Researcher: The target is a DUF3106 domain-containing protein from Gammaproteobacteria: MKTILIIINLLFTATVFSQEWNTLDKAQQQTLSPFANEWSSLPESQRQQLIKGANHWNSLDKQQKKTALLRLNNWKQLSPEQRQKIRQRHKMFKQMTPQQRAKLWRLHQRYKNLSPAQKKKLRNRFDQLSPEQKKQWRKKMNQRKAAKKNRRG

The starting design is a 64-residue minibinder: MMGFLENFPEERDQEQMKYTLIMAAAELAKEAKKLKKKGKIKEAKKLEKLARKYLKEANKLQKD

Predicted starting complex, target first:
Amino acid sequence: MKTILIIINLLFTATVFSQEWNTLDKAQQQTLSPFANEWSSLPESQRQQLIKGANHWNSLDKQQKKTALLRLNNWKQLSPEQRQKIRQRHKMFKQMTPQQRAKLWRLHQRYKNLSPAQKKKLRNRFDQLSPEQKKQWRKKMNQRKAAKKNRRG
Amino acid sequence: MMGFLENFPEERDQEQMKYTLIMAAAELAKEAKKLKKKGKIKEAKKLEKLARKYLKEANKLQKD
């Protein structure tokens, strides 16, 4: 327990005490029980994150918890480079307009319906493109949208 | 672009993964405490090490 509290303190820099253990509901206390003895010594920002985590976790049914643990296990098996690519894609996605996100979703749906052979051909064609050709492909997609003034999915 | 076609960000809530890591660390800490009471110190230390690793990974998701 002491080691976990030390790691949490090193990861969070908050300095304010505010929420007491006894103000948590029973479900929160059950989920956070490993932190009960050290609760008052945690910074406020760490307590808030733990409460948010417990609330989210307690809102999941059994199957959703199982799915979350499977996602965790898969995520653990990724290389650091694969994890970084996932983080970058999420960051890029969050910066897109709703219109751009909708277009990517439609393209993804079409990709999902391709046969394995068709997916392999598409990947191979994409991998054969030079960096400049990949850049031009992205530019062409944007120009066709602007030039038509109508949406094309 | 190909990355988005193959791996659409359906699970784009890195906040949910952060919370999962934190709660998994809490469960490991709980089990380590039980093992210490049974005198299984080596096994308990393995679980504590894993719990620390999960908390470290959760912090990385908070920054990204």

Where is the site?

Modeller: It is an almost entirely helical surface of the target, mixing hydrophobic side chains with many basic ones. The starting binder has no reliable placement on it. All structures and binding outcomes here are computed, not measured.

Researcher: Does L5I, in the binder's first helix, help or harm binding?

Modeller: Neither, really, in the prediction. One aliphatic side chain replaces another and the binder's placement stays uncertain, so we keep the starting design.

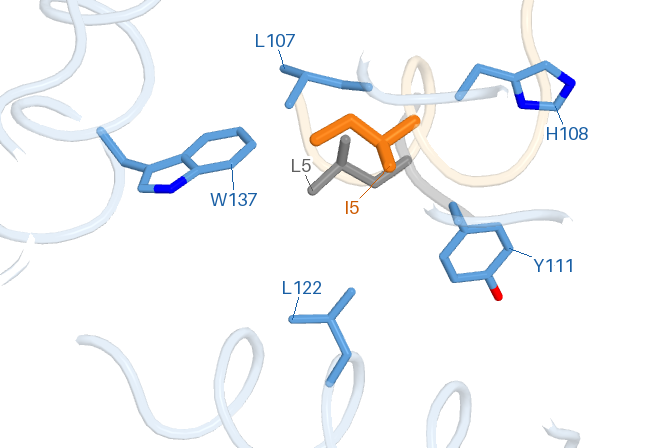
L5I near target Leu107, His108 and Tyr111, with the old side chain gray, the new one orange and target residues blue. Each close-up shows one of several predicted models, with close polar atoms joined by dashes; the text counts only contacts that most of the models share.

Researcher: Does the E6D mutant bind less well than the best design so far?

Modeller: No, it is predicted to bind about as well. This first-helix acid shortens but keeps its charge, and the pose remains unresolved.

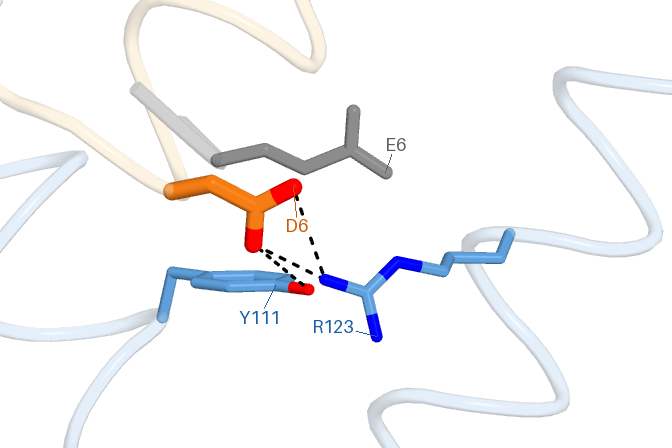
E6D with target Tyr111 and Arg123.

Researcher: Rate E48D, in the second helix, for affinity.

Modeller: Null, most likely. It is another shortened acid, again without a dependable pose to interpret.

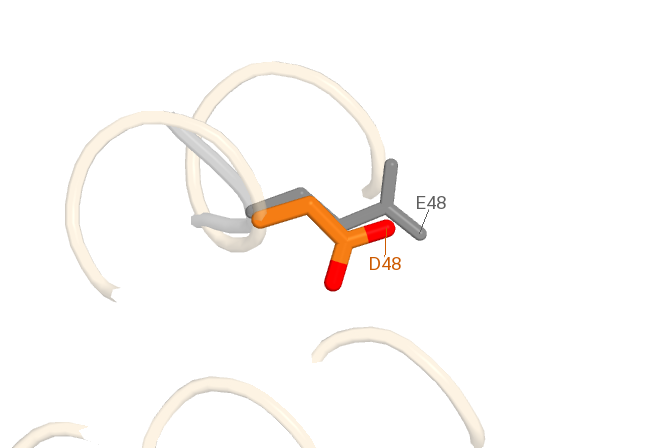
E48D, with the old binder laid onto the new pose and no target residue close enough to draw.

Researcher: Does L5N/L61V lose or gain affinity?

Modeller: It loses predicted affinity. Each helix gives up a leucine for a residue less suited to helices. That could matter, but no trustworthy contacts explain the loss.

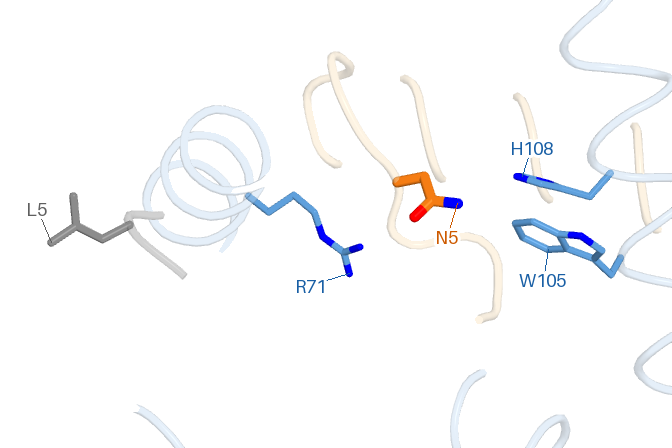
L5N with target Arg71, Trp105 and His108, the old binder laid onto the new pose.

Researcher: Which way does F8V/M17A shift affinity?

Modeller: Downward, by prediction. Both substitutions trim hydrophobic side chains on the first helix, though without a settled pose I cannot blame either one.

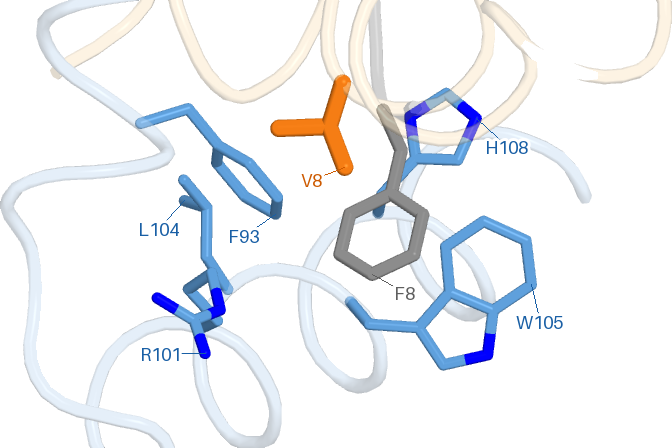
F8V with target Phe93, Leu104, Trp105 and His108.

Researcher: Does F4Y/Q62R help or harm?

Modeller: Neither is predicted. A hydroxyl near one end of the binder and a positive charge near the other leave its placement unclear. The starting design stands.

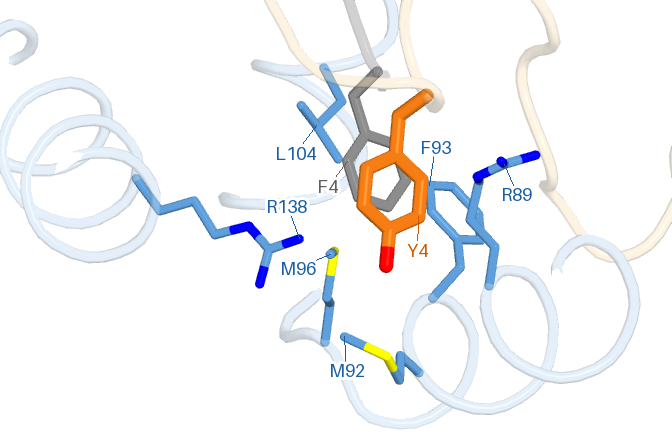
F4Y with target Arg89, Met92, Phe93 and Met96.

Researcher: Does Q16E/D64A bind less well than the best design so far?

Modeller: No, it is predicted to bind better, and a credible pose appears. Binder Glu16, in the first helix, lies against target His56 and forms a salt bridge with target Arg71. The binder's terminal Ala64 touches target Arg87. An acid plausibly suits this basic patch, but either substitution could be responsible. Both carry forward.

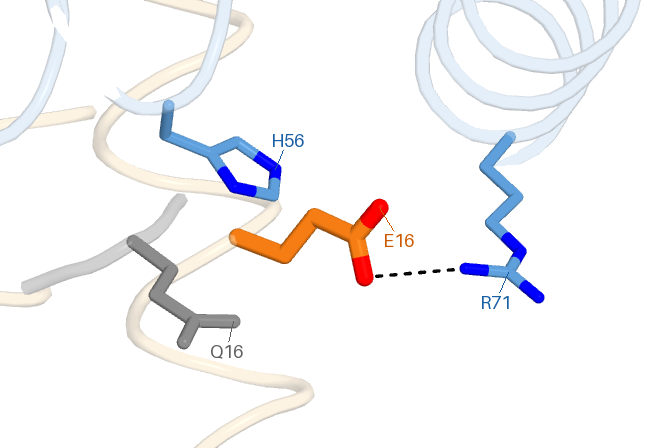
Q16E with target His56 and Arg71.

Researcher: How would you rate E11I?

Modeller: Positive for predicted affinity. Binder Glu11 has no stable partner, whereas isoleucine nestles against target Ile86, Arg89 and Phe93, with a backbone hydrogen bond to target His90. Binder Asn7 and Glu10 also reach target Ile86, although binder Phe4 and Pro9 leave target Phe93. I infer that this part of the first helix faces a greasy patch better filled by a nonpolar side chain. Ile11 stays.

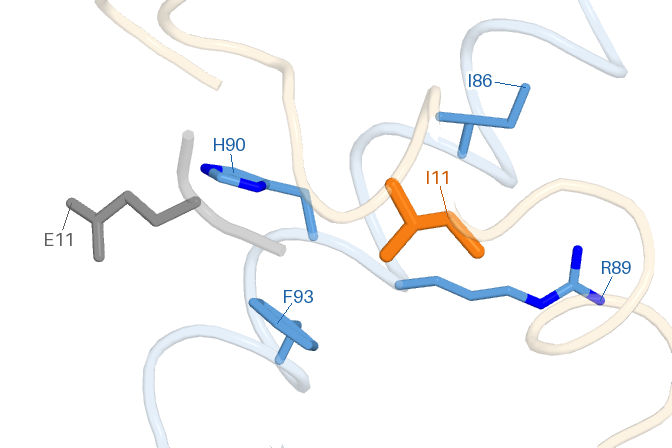
E11I with target Ile86, Arg89, His90 and Phe93, the old binder laid onto the new pose.

Researcher: Is K30L a loss or a gain?

Modeller: A predicted loss. Lysine and leucine both rest on target Pro34, so the local contact doesn't explain it. Elsewhere along the first helix contacts rearrange, with binder Met17 and Leu21 leaving target Leu72 and binder Ala24 arriving there. We keep Lys30.

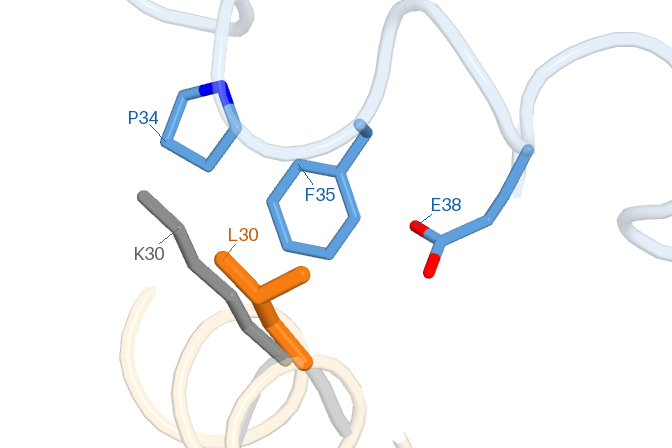
K30L with target Pro34, Phe35 and Glu38, the old binder laid onto the new pose.

Researcher: Predict the direction for R12S/Q14K.

Modeller: Affinity likely drops. Binder Ser12 still touches target Phe93, as the arginine does. At binder position 14, glutamine contacts target Trp75 and His90, but lysine keeps only His90. A positive charge may sit poorly among the target's basic residues, though the serine could also contribute.

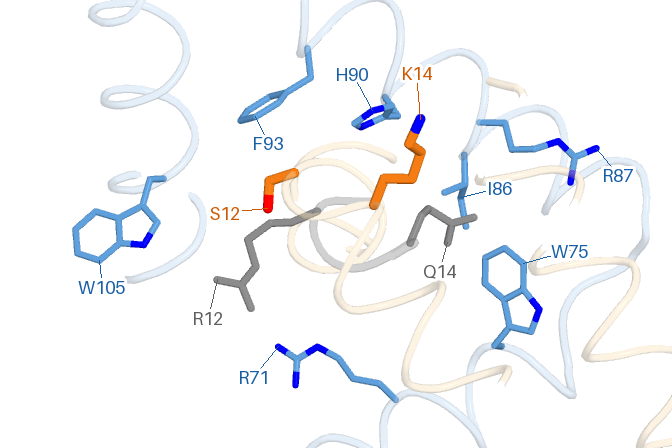
R12S/Q14K with target Arg71, Trp75, His90 and Phe93.

Researcher: Does F8S help or harm?

Modeller: It harms predicted binding. Binder Phe8 sits among target Phe93, Leu104, Trp105 and His108, and serine reaches only His108. This largely aromatic pocket appears to need a big hydrophobic occupant, which also fits the earlier decline with F8V/M17A.

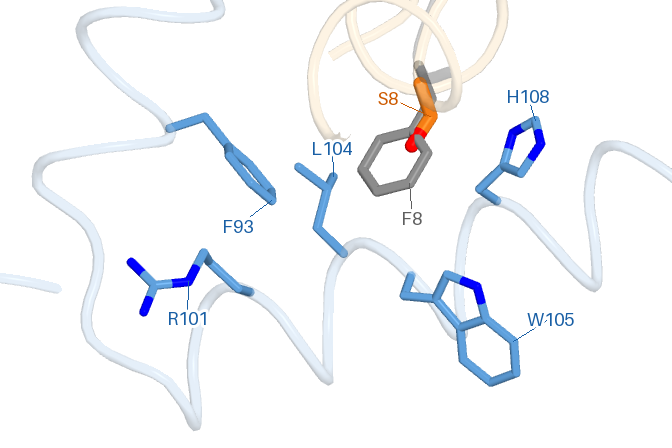
F8S with target Phe93, Leu104, Trp105 and His108.

Researcher: Does A26L/Y54A bind less well than the best design so far?

Modeller: Yes, less well in the prediction. Binder Ala26 only grazes the target, while leucine meets target Leu32, Phe35 and Leu50. On the binder's second helix, however, Tyr54 lies along target Lys76 and hydrogen-bonds to it, and alanine makes no lasting contact. Losing the tyrosine may outweigh the new packing, or the leucine may crowd its neighbours.

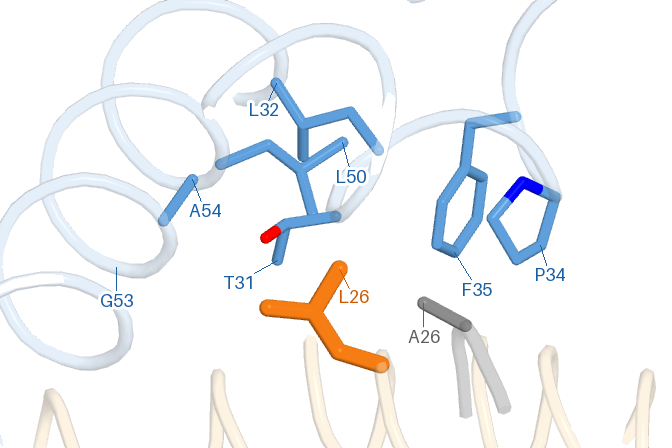
A26L with target Leu32, Phe35 and Leu50.

Researcher: Rate F4Y/K18Q for affinity.

Modeller: Most likely null. Binder Tyr4 keeps phenylalanine's contacts with target Arg89, Met96 and Leu104, loses Met92, and hydrogen-bonds to the Arg89 backbone. Binder Lys18 has a hydrogen bond to target Gln49, which glutamine merely brushes. Gains and losses may cancel, and neither substitution is kept.

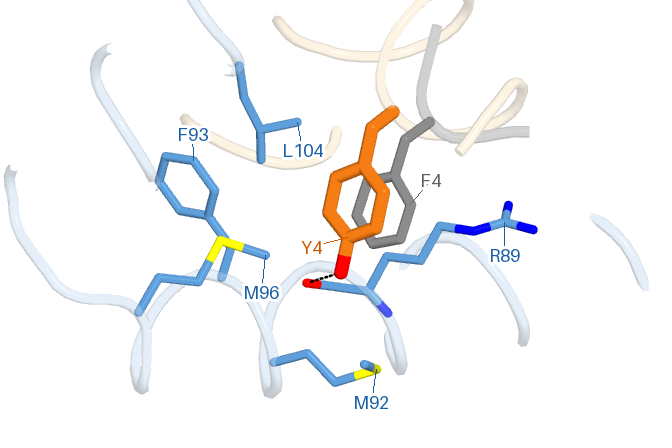
F4Y with target Arg89, Met92, Met96 and Leu104.

Researcher: Does Q14L/A64W lose or gain affinity?

Modeller: It gains, as modelled. Binder Leu14 retains glutamine's contacts with target Trp75 and His90 and adds Arg87. Binder Trp64 loses alanine's contact with that arginine and finds no steady partner, and the salt bridge from binder Glu16 to target Arg71 lapses. Leucine against the rings and the arginine's aliphatic stem is the likelier cause, but it isn't isolated. Both carry forward.

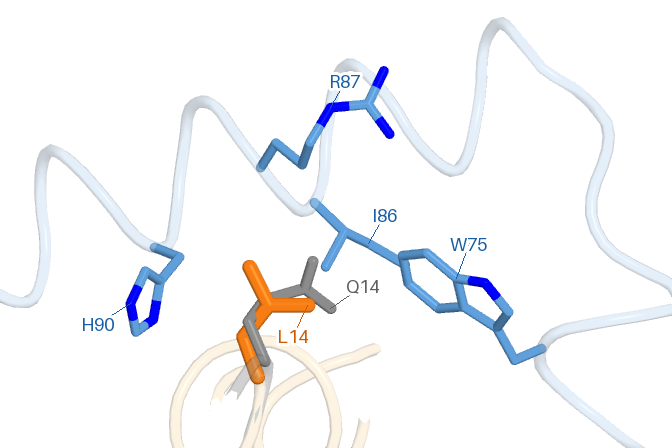
Q14L with target Trp75, Ile86, Arg87 and His90.

Researcher: Which direction for M17I?

Modeller: Neither; affinity is likely unchanged. Isoleucine preserves methionine's contacts with target Arg71 and Trp75 but misses Leu72, while binder Trp64 picks up target Lys91. Either hydrophobic residue seems to serve on this face of the first helix. Met17 remains.

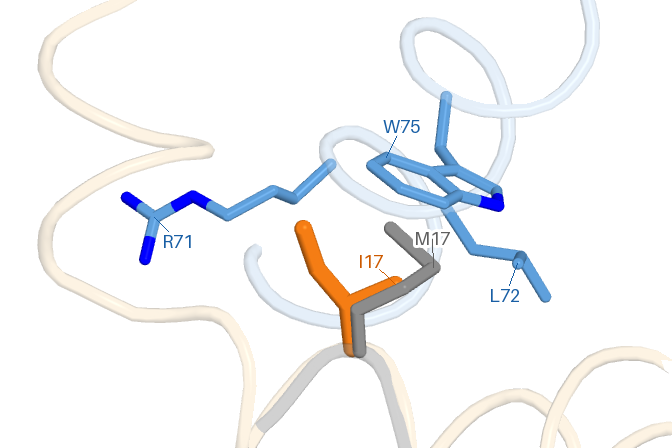
M17I with target Arg71, Leu72 and Trp75.

Researcher: Does I22Q help or harm?

Modeller: It helps, according to the prediction. Binder Ile22 hardly reaches target Leu50, whereas glutamine settles against it. Binder Met23 also gains target Leu32, and binder Trp64 gains target Arg87. A longer side chain without branching next to the backbone may fit here better, even with a polar tip. Gln22 joins the best design so far.

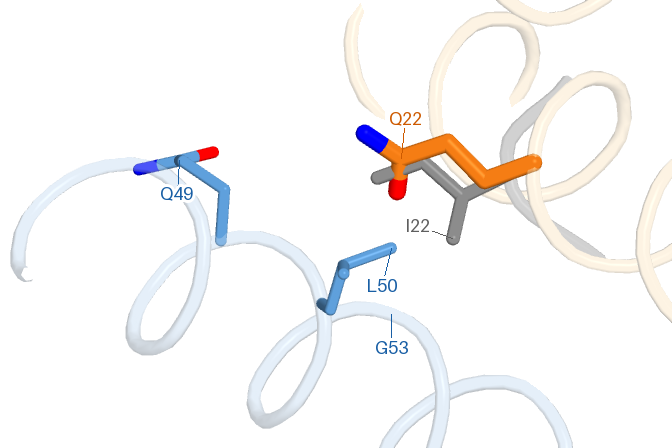
I22Q with target Gln49, Leu50 and Gly53.

Researcher: Does L5I/L14W bind less well than that design?

Modeller: Yes, it is expected to bind less well. Binder Ile5 keeps leucine's packing with target Leu107 and Tyr111 and its backbone hydrogen bond to target His108. Binder Trp14 holds target Arg87 and His90 but trades Trp75 for Arg83 and Ile86, and binder Leu61 leaves target Arg87. I suspect the indole is too bulky for leucine's niche, though the two substitutions come together.

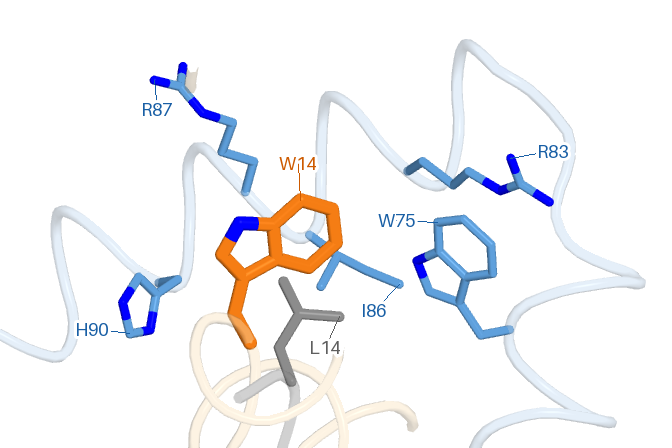
L14W with target Trp75, Arg83, Ile86, Arg87 and His90.

Researcher: What is your rating for D13E?

Modeller: Negative, most likely, for affinity. Both acids form a salt bridge from the binder's first helix to target Arg71, so the contacts don't account for the drop. We keep Asp13.

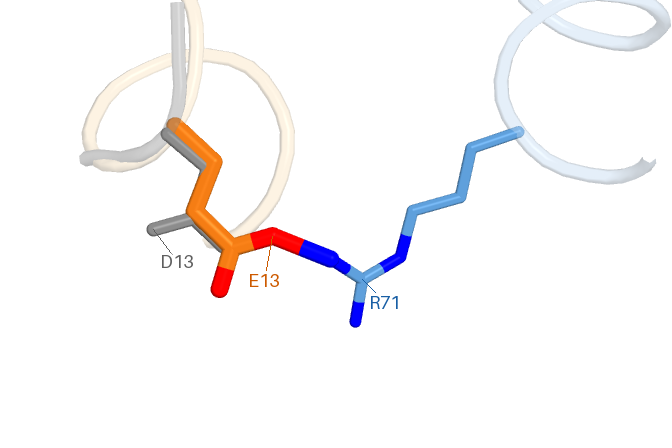
D13E with target Arg71.

Researcher: Is Q22Y/L55M a loss or a gain?

Modeller: A predicted gain. Binder Tyr22 leans on target Leu50, as glutamine does, and Met55 in the second helix takes over leucine's contact with target Phe35. Binder Asn59 gains a hydrogen bond to target Gln46. The broader ring and more flexible methionine may fit these hydrophobic partners better, but I cannot divide the credit. Both are kept.

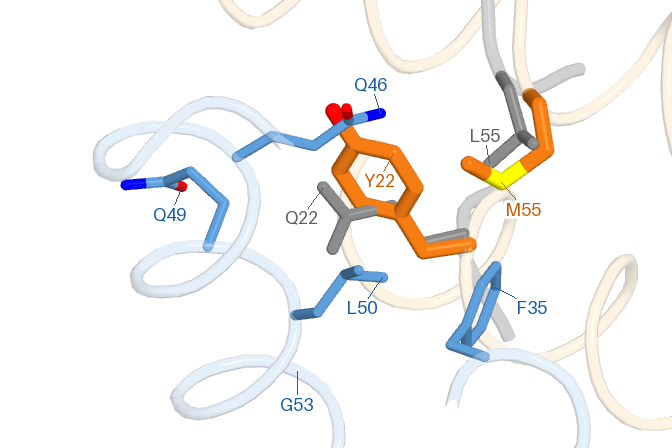
Q22Y/L55M with target Phe35, Gln46, Gln49 and Leu50.

Researcher: Which design is best overall?

Modeller: That last mutant, which is E11I/Q14L/Q16E/I22Y/L55M/D64W relative to the start: MMGFLENFPEIRDLEEMKYTLYMAAAELAKEAKKLKKKGKIKEAKKLEKLARKYMKEANKLQKW

Its predicted binding is far better than the starting design's, and its modelled interface is confident.

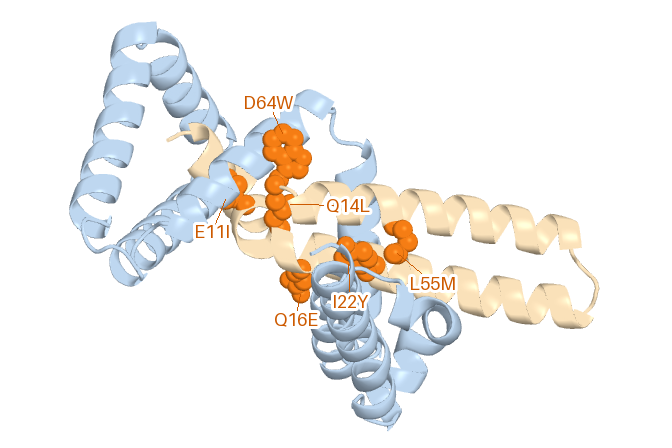
The final complex, with the target pale blue, the binder pale orange and side chains that differ from the start as orange spheres.

Researcher: What does this target want from a binder?

Modeller: The predictions favor a long first helix with well-fitted hydrophobic side chains. Binder position 8 needs a large one, such as phenylalanine, among target Phe93, Leu104 and Trp105, and position 11 prefers isoleucine to an acid beside target Ile86 and Phe93. Those are the clearest preferences. Leucine at binder position 14 appears to suit target Trp75 and His90, position 17 accepts methionine or isoleucine, and position 22 does better with glutamine, or apparently tyrosine, against target Leu50.

The favored design also places binder Asp13 and Glu16 in salt bridges with target Arg71. Its second helix adds Tyr54 against target Lys76 and Met55 against target Phe35.

The predictions argue against serine at binder position 8, glutamate at 13 and leucine at 30. Less certainly, since they appear only in pairs of substitutions, avoid lysine or tryptophan at 14 and the combination of enlarging Ala26 while removing Tyr54.